A phenylalanine set in a loop rich in aspartate and glutamate was the most distinctive residue of this site on a DUF6894 family protein from Qipengyuania. Strand residues and a helical face completed the surface, and the binder was a nanobody.

Target: MDTSMPRYFFDLHDNFTETDDLGTELLDDPAARIAAVQFAGEVLKNEPEILEVGTLQIDARDTEGNILFTVDIRLKDRR

Starting nanobody: DVQLQASGGGSVQAGGSLRLSCVASQNISEVIPRGWYRQVPGSQRERVALISGDSTDYAGSVEGRFTISRDNAKNSIYLQMNNLKPEDSAVYYCRAFGIHLYWGQGTQVTVSS

Structure prediction before any mutation:
């Protein structure tokens, strides 16, 4: 029985890509989704202007490099 | 929390150069330093330079004058600032990447005309 927690990698995309080469051990996929959403919130709190010129995207990858899910945030001007 | 120490600031005249360093105050095996930001009091933090792997990105106002680099062995990043202008005066911060953002203490850069 494997008792180690899964490791997740969170790449940050705006007008530049910051690739997560380290990864983080989290309990499971639901925990990884929460972590990704919280990370996006932290990024936007520090740099809200990201959404004025583009979108914010976080890709969660597994140890094999497969993208498991994506958090994609955009600001739409409806005027 | 992990502490990142930004150092190398100071006062210089326009046209001068400075080199900033960002080093962890503790073991930071869980974070990777990735960027330099600057802030003038009363303003929002401005992205100056980012590095990820072999890729770099610069604010337009500093491109051609500033160079970000990384020393993987020391898990450190540097900012070489050449041809400094009064507009570059600010507190400079480094930032690391993990599933959180980690910020260093700032270092003051003052450029006099």
């Amino acid at each position: 029985m494997d008792t180690s927690m899964p490791r997740y990698f969170f790449d940050l995309h705006d007008n530049f890509t910051e690739t997560d080469d380290l990864g983080t051990e989290l309990l499971d996929d639901p925990a990884a989704r929460i972590a990704a959403v919280q990370f996006a919130g932290e990024v936007l709190k520090n740099e809200p202007e990201i959404l004025e010129v583009g979108t914010l995207q976080i890709d969660a990858r597994d140890t094999e490099g497969n993208i498991l899910f994506t958090v994609d945030i955009r600001l739409k001007d409806r005027r | 929390d992990v502490q990142l120490q930004a150092s190398g600031g100071g006062s210089v005249q326009a046209g001068g150069s400075l080199r900033l360093s960002c080093v962890a105050s503790q073991n930071i095996s869980e974070v990777i330093p990735r960027g330099w930001y600057r802030q003038v009091p009363g303003s929002q933090r401005e992205r100056v330079a980012l590095i990820s792997g072999d890729s770099t990105d610069y604010a337009g106002s500093v491109e051609g004058r500033f160079t970000i680099s990384r020393d993987n062995a020391k898990n450190s990043i540097y900012l070489q600032m050449n041809n400094l202008k009064p507009e570059d005066s600010a507190v400079y911060y480094c930032r690391a990447f993990g599933i959180h953002l980690y910020w260093g203490q700032g270092t003051q850069v003052t450029v006099s005309s």

All structures and effects on binding described here were computed, not measured. Numbering is sequential along each chain and follows no antibody scheme.

In the starting model, CDR2 surrounded that phenylalanine, target F16, while CDR1 lay by target T19 and D21 and CDR3 reached across to the helix bearing F39 and E42. Each design was made from and compared with the parent sequence, the best so far.

## Design 1: H100→G

H100→G in CDR3 was predicted to weaken binding greatly. Histidine had hydrogen-bonded to target E42, which glycine hardly reached. Losing that bond, perhaps along with some loop rigidity, probably explained the cost.

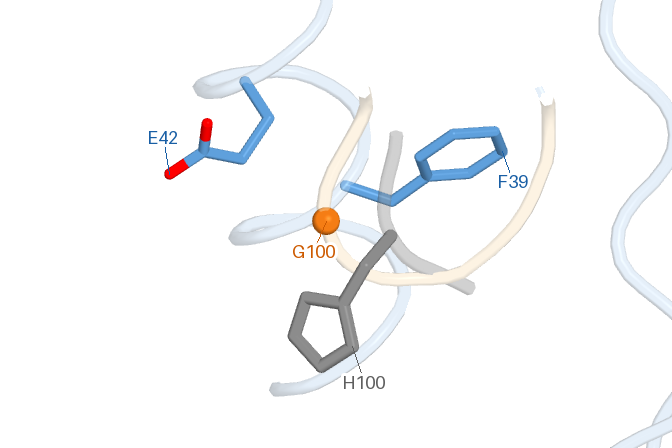
H100→G near target F39 and E42, with the old side chain gray, the new one orange and target residues blue. Only one of the repeated predictions is pictured each time, with dashes for its possible hydrogen bonds; some don't hold up in repeat predictions, and the text doesn't count them.

## Design 2: S52→H

S52→H in CDR2 came out far behind in the prediction. Serine had rested against target F16 and hydrogen-bonded to the T19 backbone. The mutant could not be placed reliably, possibly because a ring did not fit so near the target's main chain.

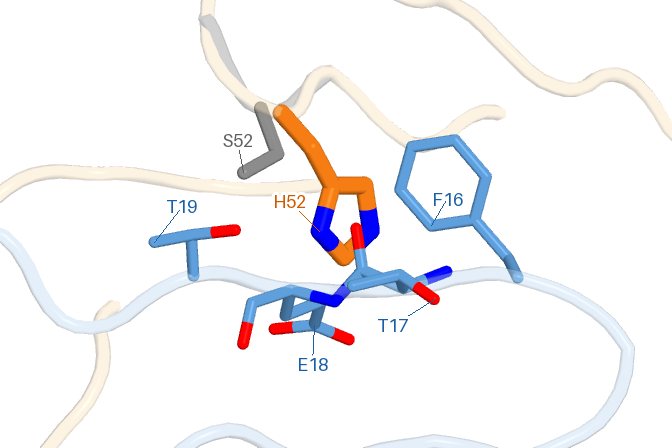
S52→H, overlaid on the parent's pose, with target F16, T17, E18 and T19.

## Design 3: I51→F

I51→F in CDR2 was predicted to be damaging. Isoleucine had only grazed target F16, and phenylalanine made no lasting contact. Binder S52 lost target F16 and binder Y37 its hydrogen bond to E47, although binder R47 gained F16 and E18. This suggested an indirect shift in how the nanobody sat.

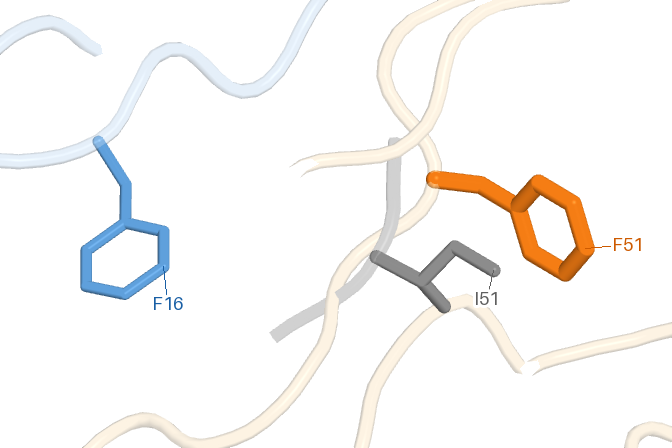
I51→F beside target F16.

## Design 4: R95→Y

With R95→Y in CDR3, the nanobody was predicted to bind far more weakly. Arginine had formed a salt bridge with target E18, which neutral tyrosine could not replace. No dependable binding arrangement emerged.

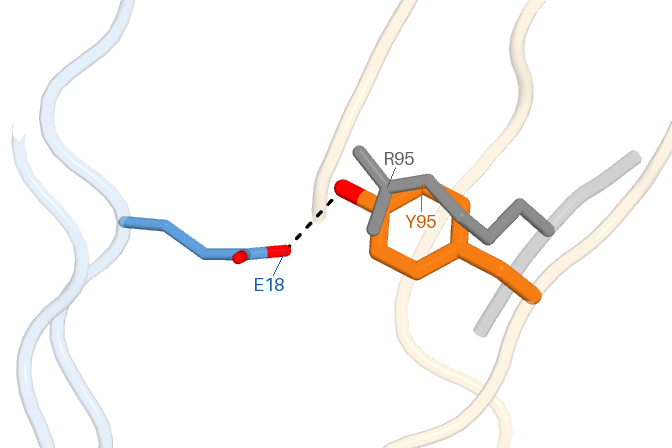
R95→Y beside target E18.

## Design 5: I32→R

I32→R in CDR1 came out behind in the prediction. Isoleucine had leaned on target D21, whereas arginine found no stable partner. A nearby acid was evidently not enough to secure a salt bridge.

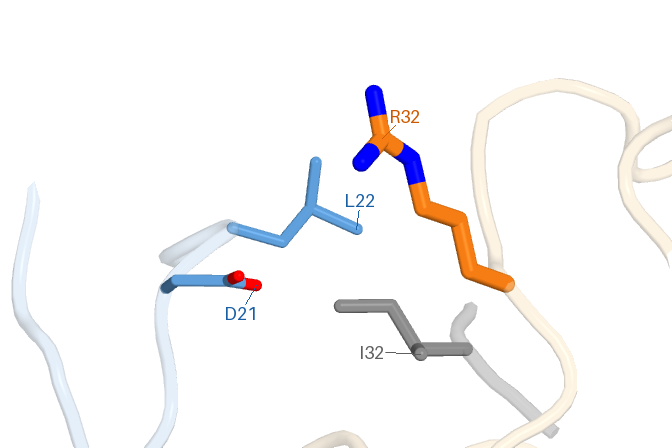
I32→R near target D21 and L22.

## Design 6: S52→P

S52→P was predicted to be severely damaging, and the nanobody's placement became uncertain. Like histidine, proline lacked the small hydroxyl that had bonded to the target T19 backbone, a plausible common cause. The starting nanobody remained the parent sequence.

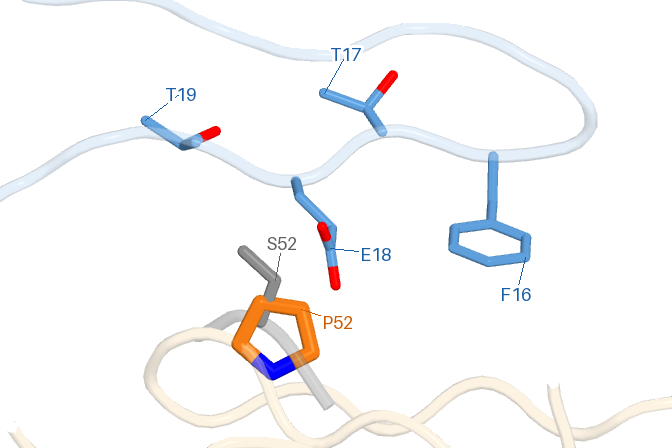
S52→P with target F16, T17, E18 and T19.

## Design 7: I32→Q and L50→M

Together, I32→Q in CDR1 and L50→M in CDR2 were predicted to strengthen binding. Glutamine kept the packing against target D21, added L22, and hydrogen-bonded to D20 and the D21 backbone. Methionine retained target F16 and extended to E18, which gained contact with binder R34 but lost binder F97.

An amide plausibly suited this polar loop, as did a flexible side chain spanning its neighbouring residues, but neither mutation was tested alone. Both entered the parent sequence.

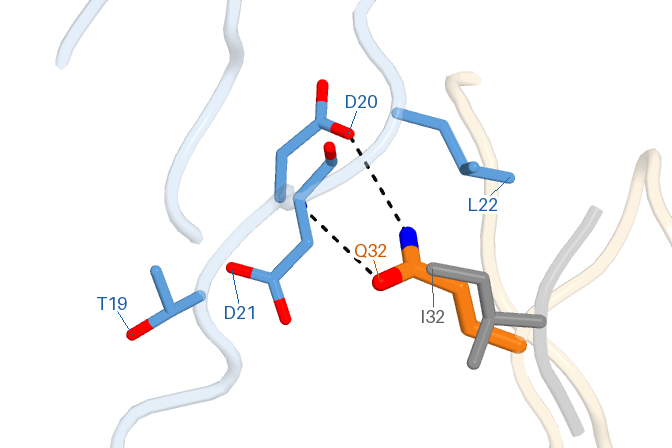
I32→Q with target T19, D20, D21 and L22.

## Design 8: T56→S and D57→R

The CDR2 pair T56→S and D57→R fell far behind the parent sequence in the prediction. Position 56 still skimmed target F16 and position 57 still lay against it, so local contacts did not explain the result. Farther away, binder Q32 lost its hold on target D20 and D21.

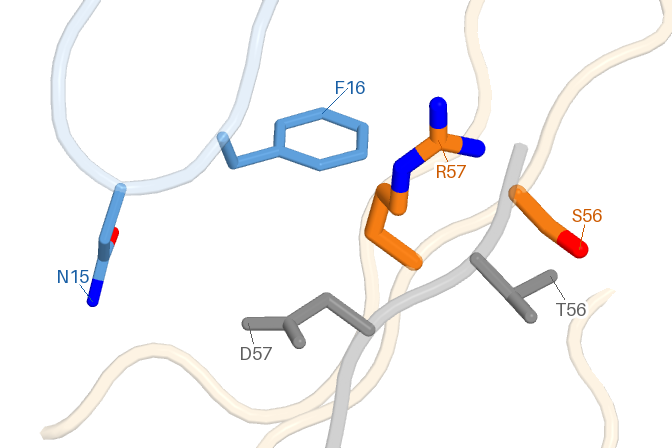
T56→S and D57→R near target N15 and F16.

## Design 9: G98→N

G98→N in CDR3 was predicted to be advantageous. Glycine had made no consistent contact, while asparagine hydrogen-bonded to target T24. That gain may have outweighed the loss of binder R47's bond to target N15 and binder F97's contact with L12. The mutation was carried forward.

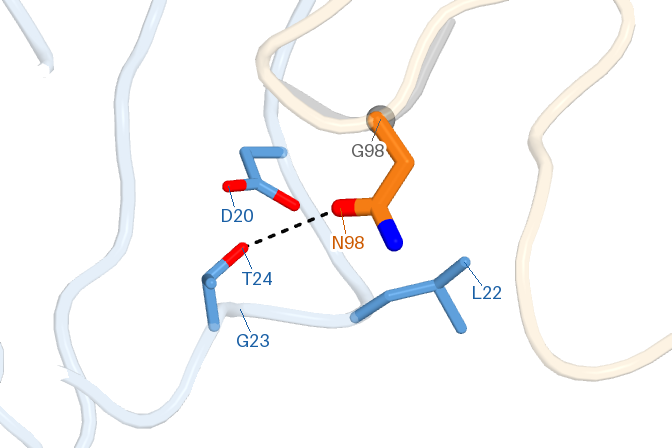
G98→N with target D20, L22, G23 and T24.

## Design 10: I51→Y and D57→N

Combining I51→Y and D57→N in CDR2 was predicted to weaken binding sharply. Asparagine kept target F16 and added a bond to the T17 backbone, while tyrosine only brushed E18. In CDR1, Q32 lost target D21 and R34 its packing against E18. The framework gained the same contacts as with I51→F, hinting that a ring at 51 shifted the binder, though the two mutations were not separated.

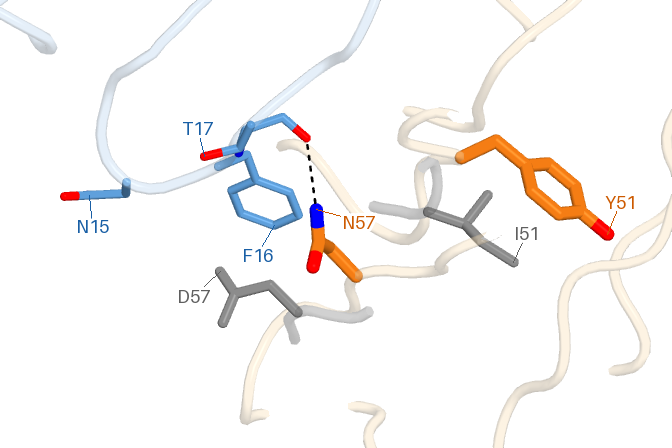
I51→Y and D57→N near target N15, F16 and T17.

## Design 11: N98→H

N98→H was predicted to be tolerated, leaving binding about level. Histidine preserved the bond to target T24, added one to the G23 backbone and touched L22 and G23. These extra contacts brought no clear benefit, and the parent sequence kept N98.

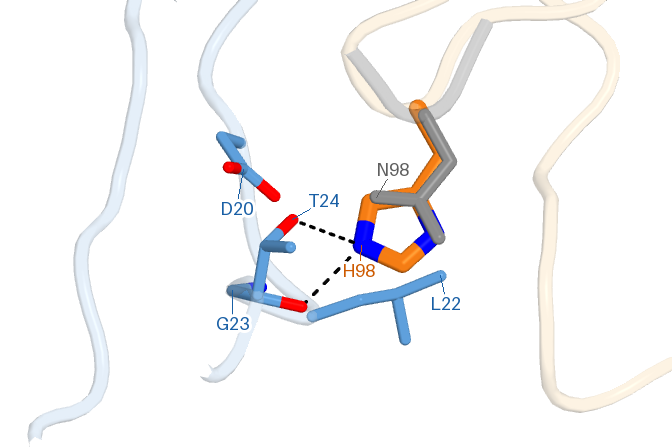
N98→H with target D20, L22, G23 and T24.

## Design 12: L101→F

The CDR3 mutant L101→F was predicted to bind more weakly. Leucine had nestled among target F39, E42, V43 and N46. Phenylalanine kept the backbone hydrogen bond to E42 but traded packing there for L12, and binder R34 lost its salt bridge to target D21. The ring probably fitted the helical face less well.

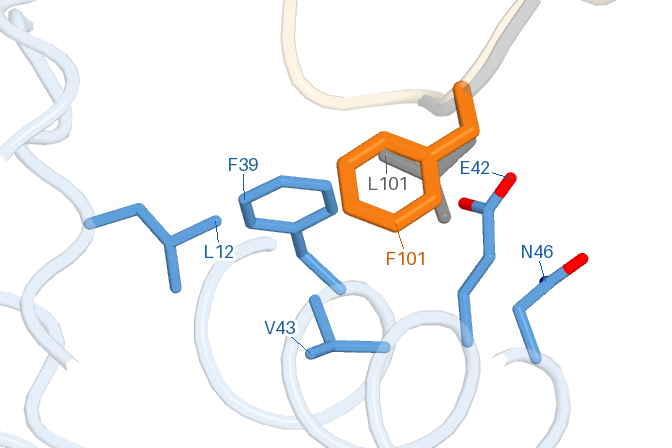
L101→F with target L12, F39, E42, V43 and N46.

## Design 13: R34→Y and F97→H

R34→Y in CDR1 with F97→H in CDR3 was predicted to be highly damaging. Arginine had engaged target E18, the T19 backbone and D21, and phenylalanine had covered E18, D20 and F39. The mutant had no trustworthy modelled placement, and the cost could not be assigned to either change.

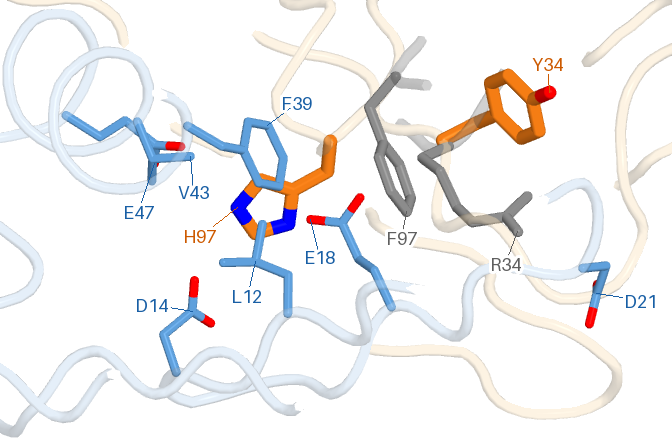
R34→Y and F97→H, overlaid on the parent's pose, with target L12, D14, E18, D21, F39, V43 and E47.

## Design 14: L101→G

Predicted binding was much weaker after L101→G. Glycine retained neither leucine's packing against the target helix nor its backbone bond to E42, and CDR1 contacts loosened too. Taken with L101→F, this suggested a need for a medium-sized hydrophobic side chain.

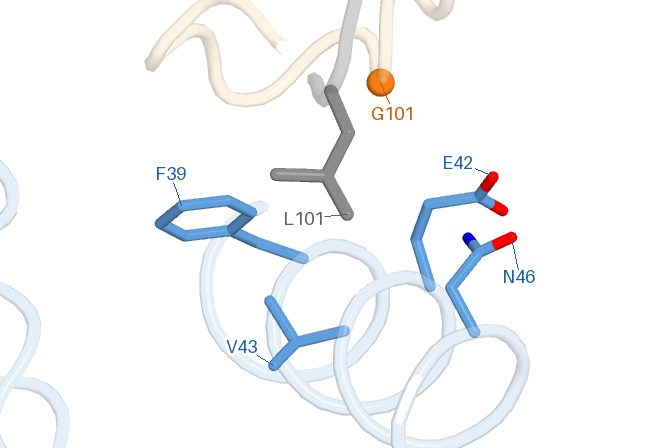
L101→G with target F39, E42, V43 and N46.

## Design 15: F97→R

F97→R in CDR3 came out ahead in the prediction. Arginine preserved the packing against target D20 and F39, formed a salt bridge with E18 and hydrogen-bonded to the F10 backbone, although binder N98 lost its bond to T24. Its long stem apparently stood in for the ring while its charged tip suited the acidic loop. R97 joined the parent sequence.

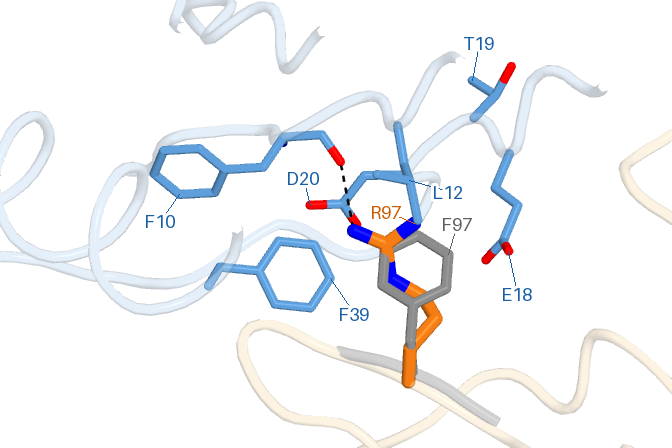
F97→R with target F10, L12, E18, T19, D20 and F39.

## Design 16: R34→F

R34→F in CDR1 was predicted to weaken binding drastically. Arginine had packed against target E18, bonded to the T19 backbone and formed a salt bridge with D21. Phenylalanine kept none of this, probably for want of charge and hydrogen-bond donors, and binder Q32, S55 and R97 also shed contacts.

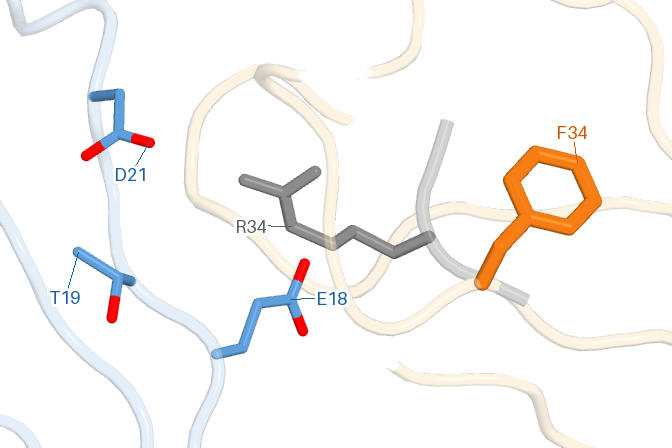
R34→F near target E18, T19 and D21.

## The resulting nanobody

Design 15 was the best overall. Carrying I32→Q, L50→M, F97→R and G98→N, it was predicted to bind far more tightly than the start, with a confidently modelled interface.

Final sequence: DVQLQASGGGSVQAGGSLRLSCVASQNISEVQPRGWYRQVPGSQRERVAMISGDSTDYAGSVEGRFTISRDNAKNSIYLQMNNLKPEDSAVYYCRARNIHLYWGQGTQVTVSS

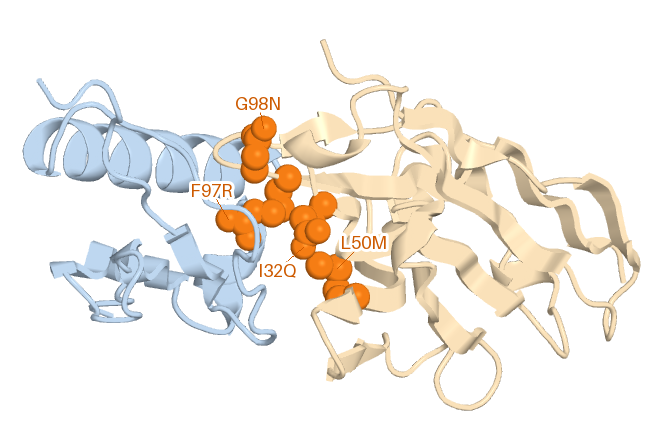
The final complex, with the target pale blue, the binder pale orange and side chains changed from the start as orange spheres.

## What the target wanted

The predictions favored binder arginines at 34, 95 and 97 facing target E18 and D21, with framework R47 paired to D14 and E47. Around target F16 they favored a small hydroxyl at 52, and methionine at 50 in combination with glutamine at 32 farther along the loop. Against the helix they preferred a hydrogen-bonding histidine at 100 and leucine at 101. Asparagine and histidine served about equally at 98.

They disfavored glycine at 100 or 101, histidine or proline at 52, and aromatic replacements at 34, 51, 95 or 101. Positive charge was no general remedy for this acidic site: arginine fell behind at 32, as it did at 57 alongside T56→S, and was favored where it actually reached an acidic partner.